# Single-residue changes in a nanobody against Stackebrandtia immunity protein 51

The target is immunity protein 51 of a polymorphic toxin system from Stackebrandtia.

Target sequence: MTDTSQNKGFTHVKMVTGGHGSSIILSAGGPADAHLAGVFAEFGLEGSGYDWQSAVAGRLALDGTGVPDGVAFDSEAGMFCAYGSDTSGLLRIGAVVEGRLADAESLRAALTEVREKDLWAD

Starting nanobody, numbered sequentially rather than by an antibody scheme: QVQLVEYGGGSVQAGGYLRLSCVASGSSIRVYNNGWYRQAPGKERELVASIRRSGRTSYADSVKGRFTISRDNAKNTVYLQMNSLKPEDTAVYYCAALSVDSNYYTYWGQGTQVTVSS

This is the structural model for those sequences.
């Protein structure tokens, strides 16, 4: 199995490719997302990997697209993780994460949708 | 894929109580967010109560203090205890399971009728 990290135009998100598929990863609660802690706190959240997964689900719901086929989640407290065989779907998930990292209002909108539709990852 | 079957519906007088059960098969309910929804004739389906994988619960304002959602992972069953029932609670009640680890698809039961007479 070969494991390669690739920057597919991402600033903070990592894409890791192995023999059984690829992963999109963000370390939660570090320098990359520190500026967003206040937004998560508005929703009673700590900004965990689960909270990032919730935000992804909320944004996908707003976009009306859903989770790409062949993508699943394996997030934990310290890390958001999406994985699977659909590389283009994973790149789209990575872009969704990067968009919320770059735009606090966009993150707030995603989390509002999560609250409205009960899409919490925890 | 999970299959859901609701039990415990029926007719009761106002002020009475019912306990609904939602028995799951094919998959463990502990990996889903679970909920109870209801739909009265001519109205949209509405969330009544939910219980997350973490155990955190939420309730519609119209049922707070009267309804309680709970889950028994060992029995693969979700419950809705409905106390102090009102005619306005008359509806078909549906069990739901939301798949948060994969595609965020919602699986639905077939529903059970609850009728509350004045």
């Amino acid at each position: 199995m070969t494991d390669t990290s690739q920057n597919k135009g991402f600033t903070h998100v990592k894409m890791v490719t192995g023999g059984h598929g690829s992963s999109i990863i963000l370390s939660a609660g570090g320098p990359a997302d520190a500026h967003l802690a206040g937004v998560f706190a508005e929703f009673g959240l700590e900004g965990s990997g689960y909270d990032w997964q919730s935000a992804v689900a909320g944004r996908l719901a707003l976009d009306g697209t859903g989770v790409p086929d062949g993508v699943a989640f394996d997030s934990e407290a310290g890390m958001f993780c999406a994985y699977g065989s659909d590389t283009s779907g994973l790149l789209r998930i990575g872009a969704v994460v990067e968009g919320r990292l770059a735009d606090a209002e966009s993150l707030r909108a995603a989390l509002t949708e999560v609250r409205e539709k009960d899409l919490w990852a925890d | 894929q999970v299959q859901l079957v609701e039990y415990g519906g029926g007719s009761v007088q106002a002020g009475g109580y019912l306990r609904l059960s939602c028995v799951a098969s094919g998959s463990s309910i502990r990996v889903y967010n679970n909920g109870w929804y209801r739909q009265a004739p001519g109205k949209e389906r509405e969330l009544v109560a939910s219980i997350r994988r973490s155990g955190r619960t939420s309730y519609a304002d119209s049922v707070k203090g009267r309804f309680t959602i709970s889950r028994d992972n060992a029995k693969n069953t979700v419950y809705l205890q409905m106390n102090s029932l009102k005619p306005e609670d008359t509806a078909v009640y549906y069990c739901a399971a939301l798949s948060v680890d994969s595609n965020y698809y919602t699986y639905w039961g077939q529903g059970t009728q609850v009728t509350v007479s004045s």

Nothing here has been measured; every structure and every outcome is a computational prediction.

1. The first change is Arg52→Ile in the nanobody's CDR2, where the arginine lies against the target's Trp120 and Asp122 and forms a salt bridge with the latter. It is predicted to be severely deleterious, and the starting design remains the current lead. The variant cannot be placed on the target with confidence, so there are no new contacts to inspect. The target's chain ends in an acidic stretch, which probably suits a long, positively charged side chain much better than a short hydrophobic one.

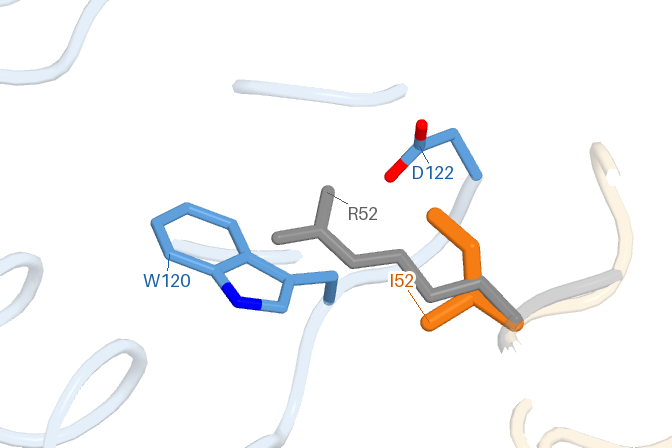
Arg52→Ile overlaid on the earlier design's pose, with the old side chain in gray, the new one in orange and the target's Trp120 and Asp122 in blue. These views use one predicted model apiece and draw its polar contacts as dashes; only those that persist from model to model count as bonds in the text.

2. Ser50→Leu replaces a CDR2 serine that hydrogen bonds to the target's Asp118. This variant underperforms badly in silico and is set aside. No reliable binding mode emerges for it. Leucine is both larger than serine and unable to hydrogen bond through its side chain, so it plausibly crowds a carboxylate that prefers a small, polar neighbor.

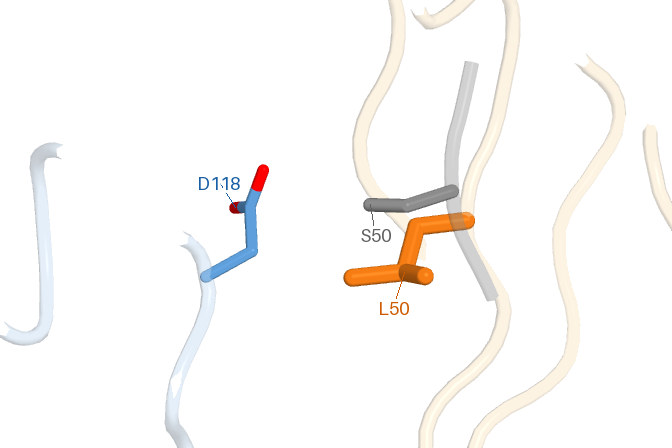
Ser50→Leu beside the target's Asp118.

3. Ser28→Asp puts a negative charge at a CDR1 position that has no consistent contact with the target. The prediction is neutral, and the change is not kept. The aspartate finds no partner either. Elsewhere, the nanobody's Arg52 loses its salt bridge to target Asp122, and its Leu98 comes away from target Leu119. Since the variant holds its ground, that particular salt bridge may not be the main thing Arg52 supplies.

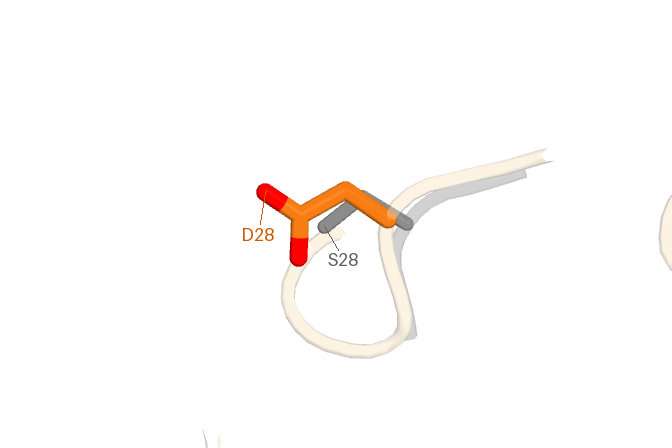
Ser28→Asp, with no target residue near enough to draw.

4. In CDR3, Asp101→Leu alters a residue whose main chain hydrogen bonds to the main chain of the target's Phe73. The change is predicted to be tolerated but brings no gain, so aspartate stays. Leucine makes the same bond. An interaction between two backbones need not depend on the side chain, which probably explains why such different residues do about equally well.

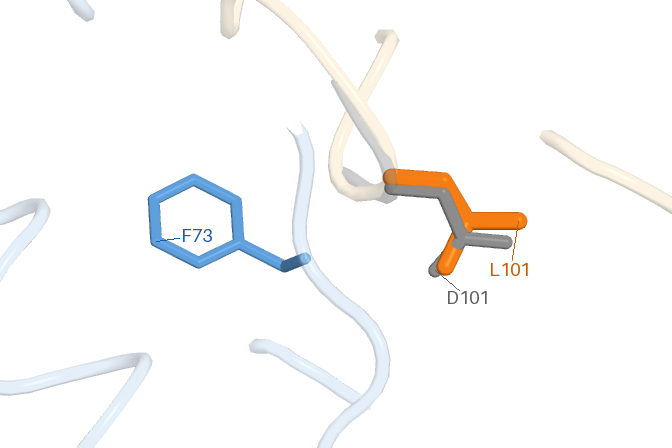
Asp101→Leu with the target's Phe73.

5. Asn33→Leu exchanges a CDR1 asparagine that hydrogen bonds to the backbone of the target's Trp120. The predicted effect is highly damaging, and the current lead stands. The modelled complex is too uncertain to read contacts from. Leucine is close to asparagine in size and shape but lacks the amide, which points to the polar link with the target's main chain as the important feature.

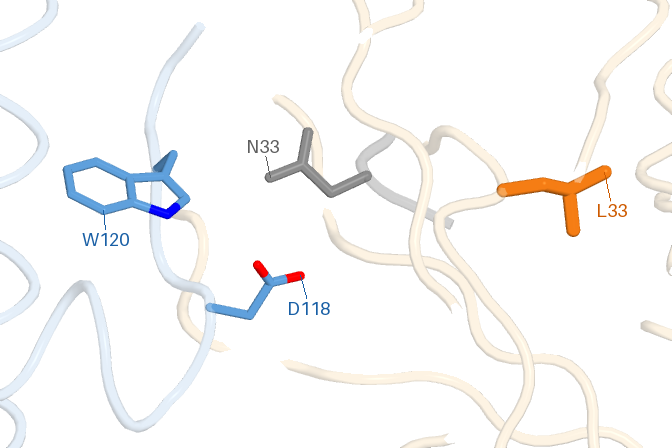
Asn33→Leu superimposed on the earlier design's pose, with target residues Asp118 and Trp120.

6. Arg30→Ser shortens a CDR1 side chain that makes no lasting contact with the target. The variant outperforms the starting design in silico and becomes the current lead, so Ser30 is carried forward. The serine does not engage the target either, and two interactions with target Asp122 disappear: the salt bridge from the nanobody's Arg52 and the bond between main chains at its Ser54. The contacts do not explain the improvement, although an indirect effect on the CDR1 loop is possible.

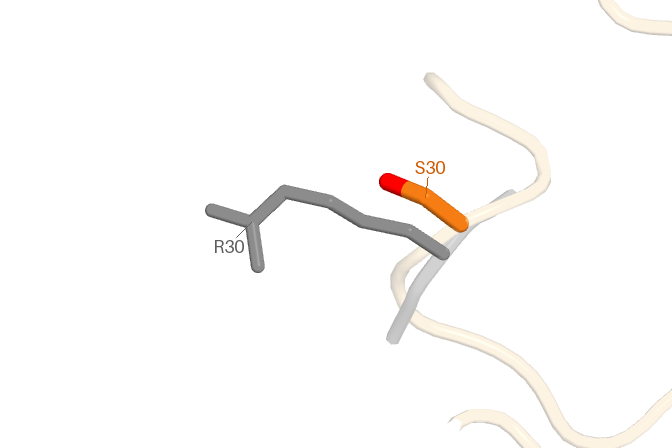
The site of Arg30→Ser, where no target residue lies within drawing range.

7. Leu98→Phe enlarges a CDR3 residue that rests against the target's Leu119. It is predicted to be deleterious, and leucine is retained. Despite its greater surface, the phenylalanine keeps no stable contact with the target. The likely reason is shape, since a flat, rigid ring may be unable to settle where the two leucines meet.

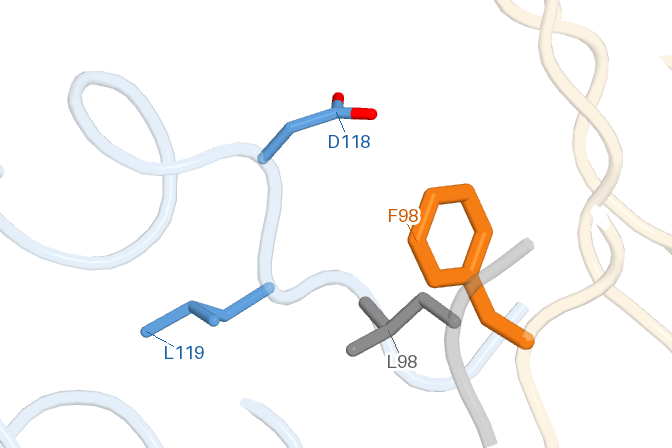
Leu98→Phe near Asp118 and Leu119 of the target.

8. Asn33→Ile returns to the asparagine that bonds to the backbone of target Trp120, now with Ser30 in place. In silico it underperforms the current lead by a wide margin and is dropped. As with leucine, no trustworthy pose is found. Two differently branched hydrophobic residues give the same result, which strengthens the inference that this position needs its hydrogen bonding group.

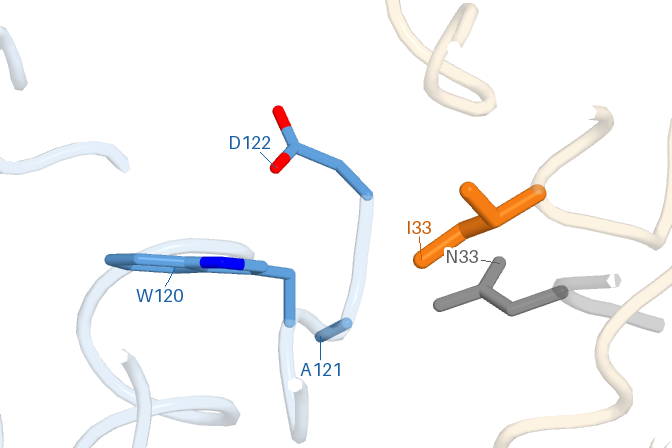
Asn33→Ile with the target's Trp120, Ala121 and Asp122.

9. Asn103→Leu changes a CDR3 residue that only grazes the target's Val67. The change is predicted to be damaging and is not adopted. Leucine brushes the target's Val67, Pro68, Asp69 and Val71 without packing firmly against any of them. This loop, with its aspartate and polar backbone, seems to offer no pocket that would reward a hydrophobic side chain.

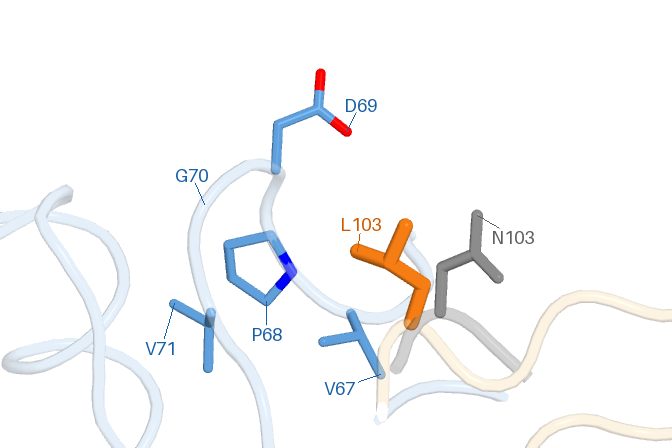
Asn103→Leu alongside the target segment from Val67 to Val71.

10. Arg56→Asn removes a positive charge from a CDR2 position with no persistent target contact. The outcome is predicted to be neutral, leaving the current lead as it is. The asparagine makes a glancing contact with target Asp122. In addition, the nanobody's Arg52 gains a salt bridge to target Asp118, and its Asp101 a hydrogen bond to target Gln53. Extra polar contacts in a model evidently do not guarantee a better design.

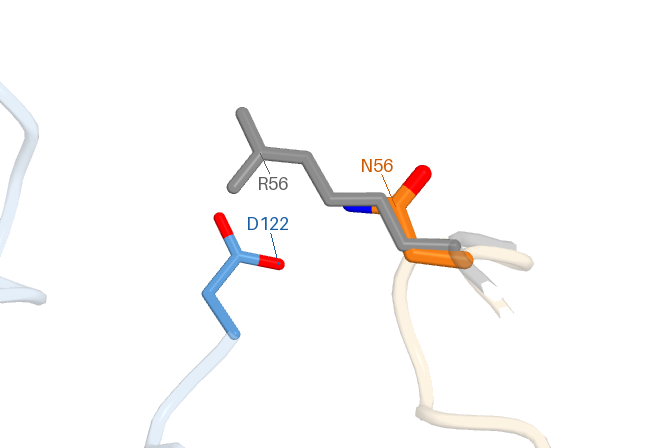
Arg56→Asn and the target's Asp122.

11. Asn103→Trp places the largest side chain where asparagine lightly touches target Val67. This variant underperforms in silico, so Asn103 stays. The tryptophan does pack against the target, but its partner is Asp69. Covering a carboxylate with a mostly nonpolar ring may cost more in lost hydration than it returns. Together with the leucine result, this suggests that a modest polar residue fits best here.

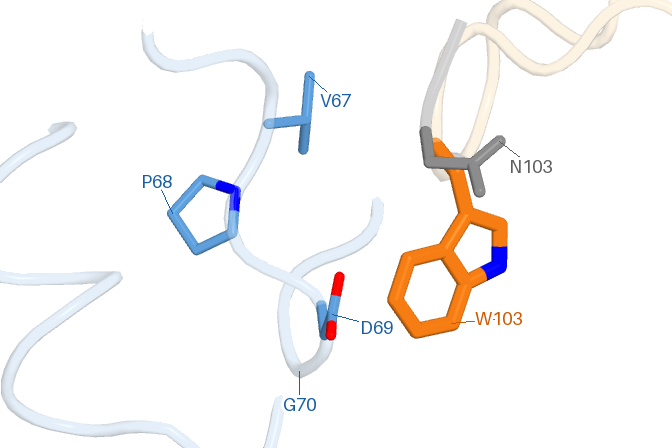
Asn103→Trp next to target residues Val67, Pro68, Asp69 and Gly70.

12. Tyr104→Phe takes the hydroxyl off a CDR3 tyrosine that hydrogen bonds to the target's Gln53 and nestles among its Ala57, Phe73 and Leu119. The change is predicted to be strongly deleterious and is discarded. The ring keeps Ala57 and Leu119 but leaves Gln53 and Phe73 for the target's Leu60, Ala61, Gly66 and Val67. The rest of the interface shifts too: the nanobody's Val100 and Asp101 lose their backbone bonds to target Gln53 and Phe73, and its framework Leu47 parts from target Asp118. New contacts from the nanobody's Asn33, Val100 and Ser102 to the target's Asp118, Leu119 and Val67, respectively, do not compensate. The hydroxyl appears to help keep the ring, and with it CDR3, in register.

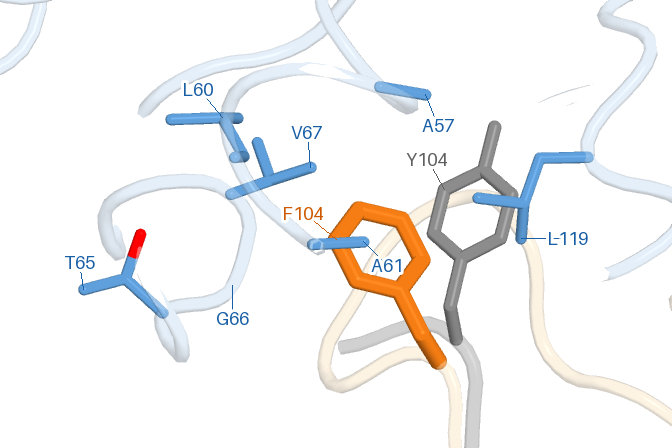
Tyr104→Phe with the old binder overlaid on the new pose, among target residues including Ala57, Leu60, Ala61, Val67 and Leu119.

13. Ser50→Trp substitutes an indole for the hydroxyl that bonds to target Asp118. The variant greatly underperforms the current lead in silico, and serine is kept. Tryptophan still hydrogen bonds to Asp118 and also lies against it, while the nanobody's Arg52 gains a salt bridge to that aspartate and its Leu47 loses contact with it. A hydrogen bond alone is therefore not enough. Bulk is what leucine and tryptophan share, so the site probably has room only for a small residue.

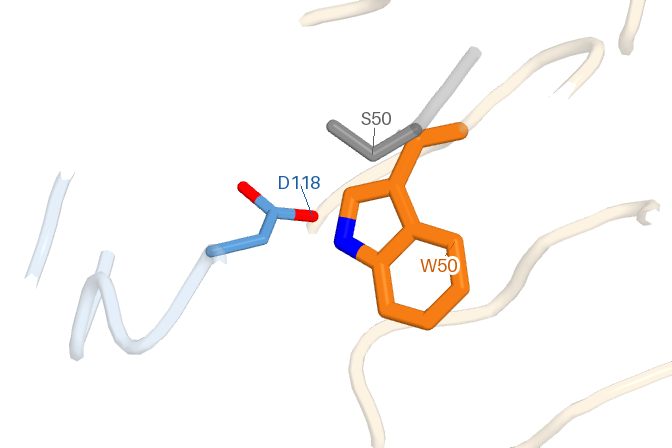
Ser50→Trp with Asp118 of the target.

14. Ser99→Asp introduces a carboxylate at a CDR3 position with no regular partner on the target. It is predicted to be beneficial, and the current lead now carries both Ser30 and Asp99. The aspartate makes no steady contact itself, but target Gln53 now hydrogen bonds to the nanobody's Asp101 instead of its Tyr104. Asp99 may act by adjusting the loop's conformation. The new bond is not a sufficient explanation, since it also appears in the neutral Arg56→Asn variant. The exchange further suggests that the value of Tyr104 goes beyond its bond to Gln53.

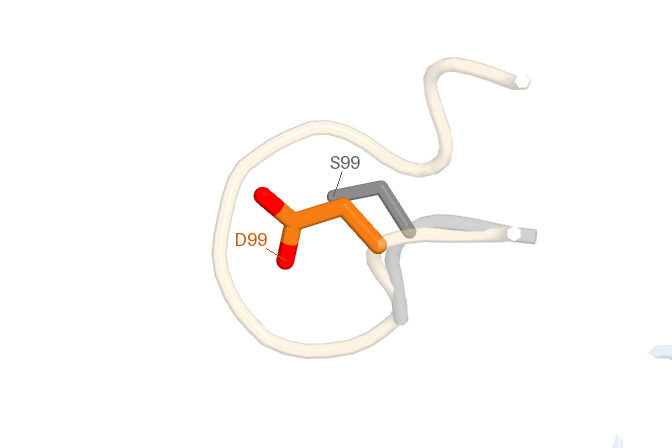
Ser99→Asp, shown without target residues because none is close enough.

15. Ser102→His alters a CDR3 serine that skims the target's Val67, Val71 and Ala72. The change is predicted to be advantageous, and His102 joins Ser30 and Asp99 in the current lead. The histidine lightly touches Ala72 and Tyr83, both in strands of the target. Its ring may complement that surface better than serine does, but contacts this faint leave the reason uncertain.

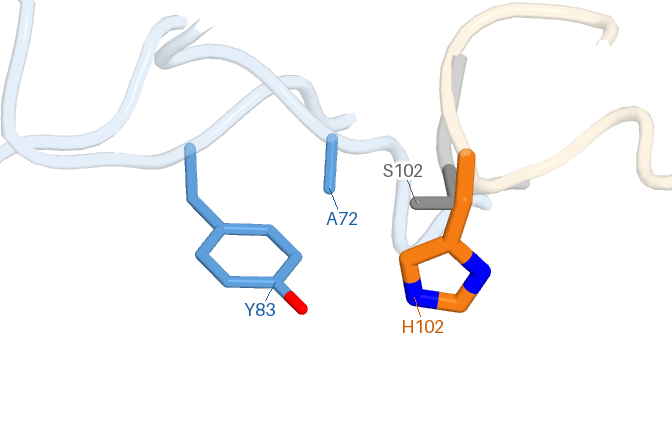
Ser102→His beside the target's Ala72 and Tyr83.

16. Asn33→Glu puts a longer, acidic side chain in place of the amide that bonds to the backbone of target Trp120. The prediction is that this is severely damaging, so the current lead is unchanged. The hydrogen bond is gone, the glutamate sits near the like charge of target Asp118, and the nanobody's Tyr104 loses contact with target Phe73. Repulsion probably contributes, but what glutamate shares with leucine and isoleucine is a side chain that cannot donate a hydrogen bond.

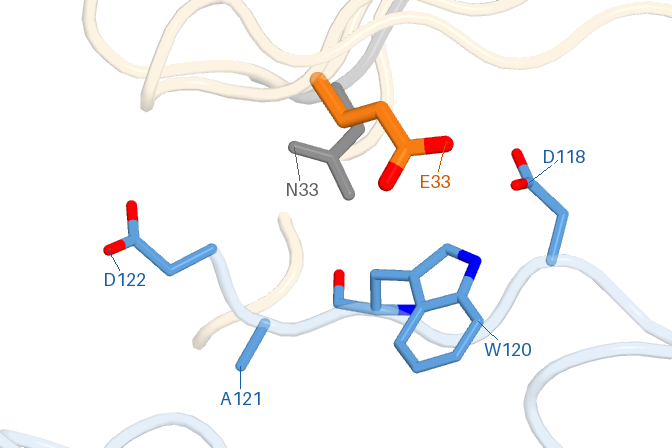
Asn33→Glu with target residues Asp118, Trp120, Ala121 and Asp122.

17. Val100→Ile adds one carbon to a CDR3 residue that sits against target Ala121 and hydrogen bonds through its backbone to target Gln53. It underperforms sharply in silico and is not carried forward. Isoleucine still contacts Ala121, but the bond to Gln53 is lost. The fit is presumably so close that even a slightly larger side chain pushes the main chain out of position.

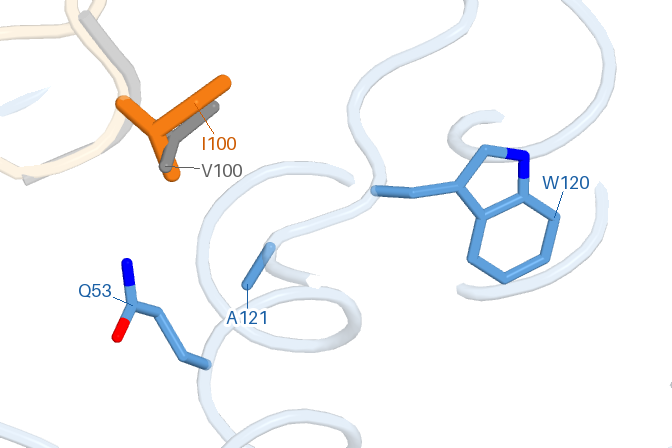
Val100→Ile among the target's Gln53, Trp120 and Ala121.

18. Arg52→Met swaps the arginine lying along target Trp120 and Asp122 for another long, flexible residue, this one uncharged. The change is predicted to be highly deleterious, and arginine stays. Methionine keeps both contacts, yet the nanobody's Tyr104 comes away from target Phe73 and Leu119. With isoleucine also faring poorly, nonpolar packing seems insufficient at this position. Arginine's charge probably complements the acidic end of the target as a whole, even though the current lead shows no specific salt bridge there.

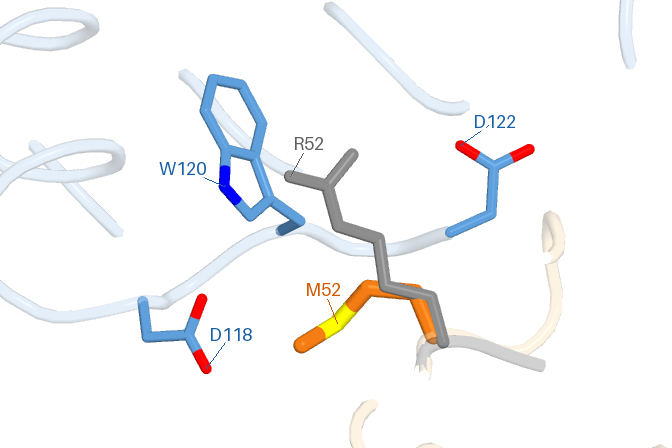
Arg52→Met with the target's Asp118, Trp120 and Asp122.

The best design overall is variant 15, which combines Arg30→Ser, Ser99→Asp and Ser102→His. It far outperforms the starting nanobody in silico, and its interface is predicted with confidence.

Final sequence: QVQLVEYGGGSVQAGGYLRLSCVASGSSISVYNNGWYRQAPGKERELVASIRRSGRTSYADSVKGRFTISRDNAKNTVYLQMNSLKPEDTAVYYCAALDVDHNYYTYWGQGTQVTVSS

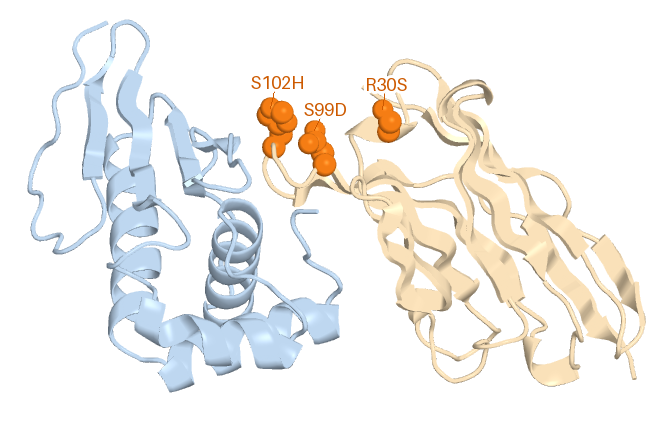
The whole final complex, with the target in pale blue, the nanobody in pale orange and the side chains that differ from the start as orange spheres.

The predictions favor a binder that holds two parts of this target. The first is the acidic C-terminal stretch from Asp118 to Asp122. Here the nanobody does best with a neutral amide, Asn33, bonding to the backbone of target Trp120, and a long, positive side chain, Arg52, lying along Trp120 and Asp122. It also benefits from a small hydroxyl residue, Ser50, which meets target Asp118 alongside framework Leu47. The nanobody's Arg53 and Ser54 add hydrogen bonds to the backbone of target Ala121 and Asp122, although no variant tests them.

The second is the surface around the target's helical Gln53 and Ala57 and its strand residue Phe73, which CDR3 covers. In that loop the predictions favor the compact Val100, the backbone bond from position 101 to Phe73, which both aspartate and leucine support, and Tyr104 complete with its hydroxyl. Leucine is preferred to phenylalanine at nanobody position 98.

The changes to avoid in the nanobody, by these predictions, are hydrophobic or acidic residues at 33, added bulk at 50 or 100, uncharged hydrophobic residues at 52, and large nonpolar side chains at 103. None of the replacements tried at the main contact positions improves the design. The predicted gains come from Ser30, Asp99 and His102, which touch the target lightly or not at all, so the favored approach is to preserve the central contacts and vary the loop residues around them.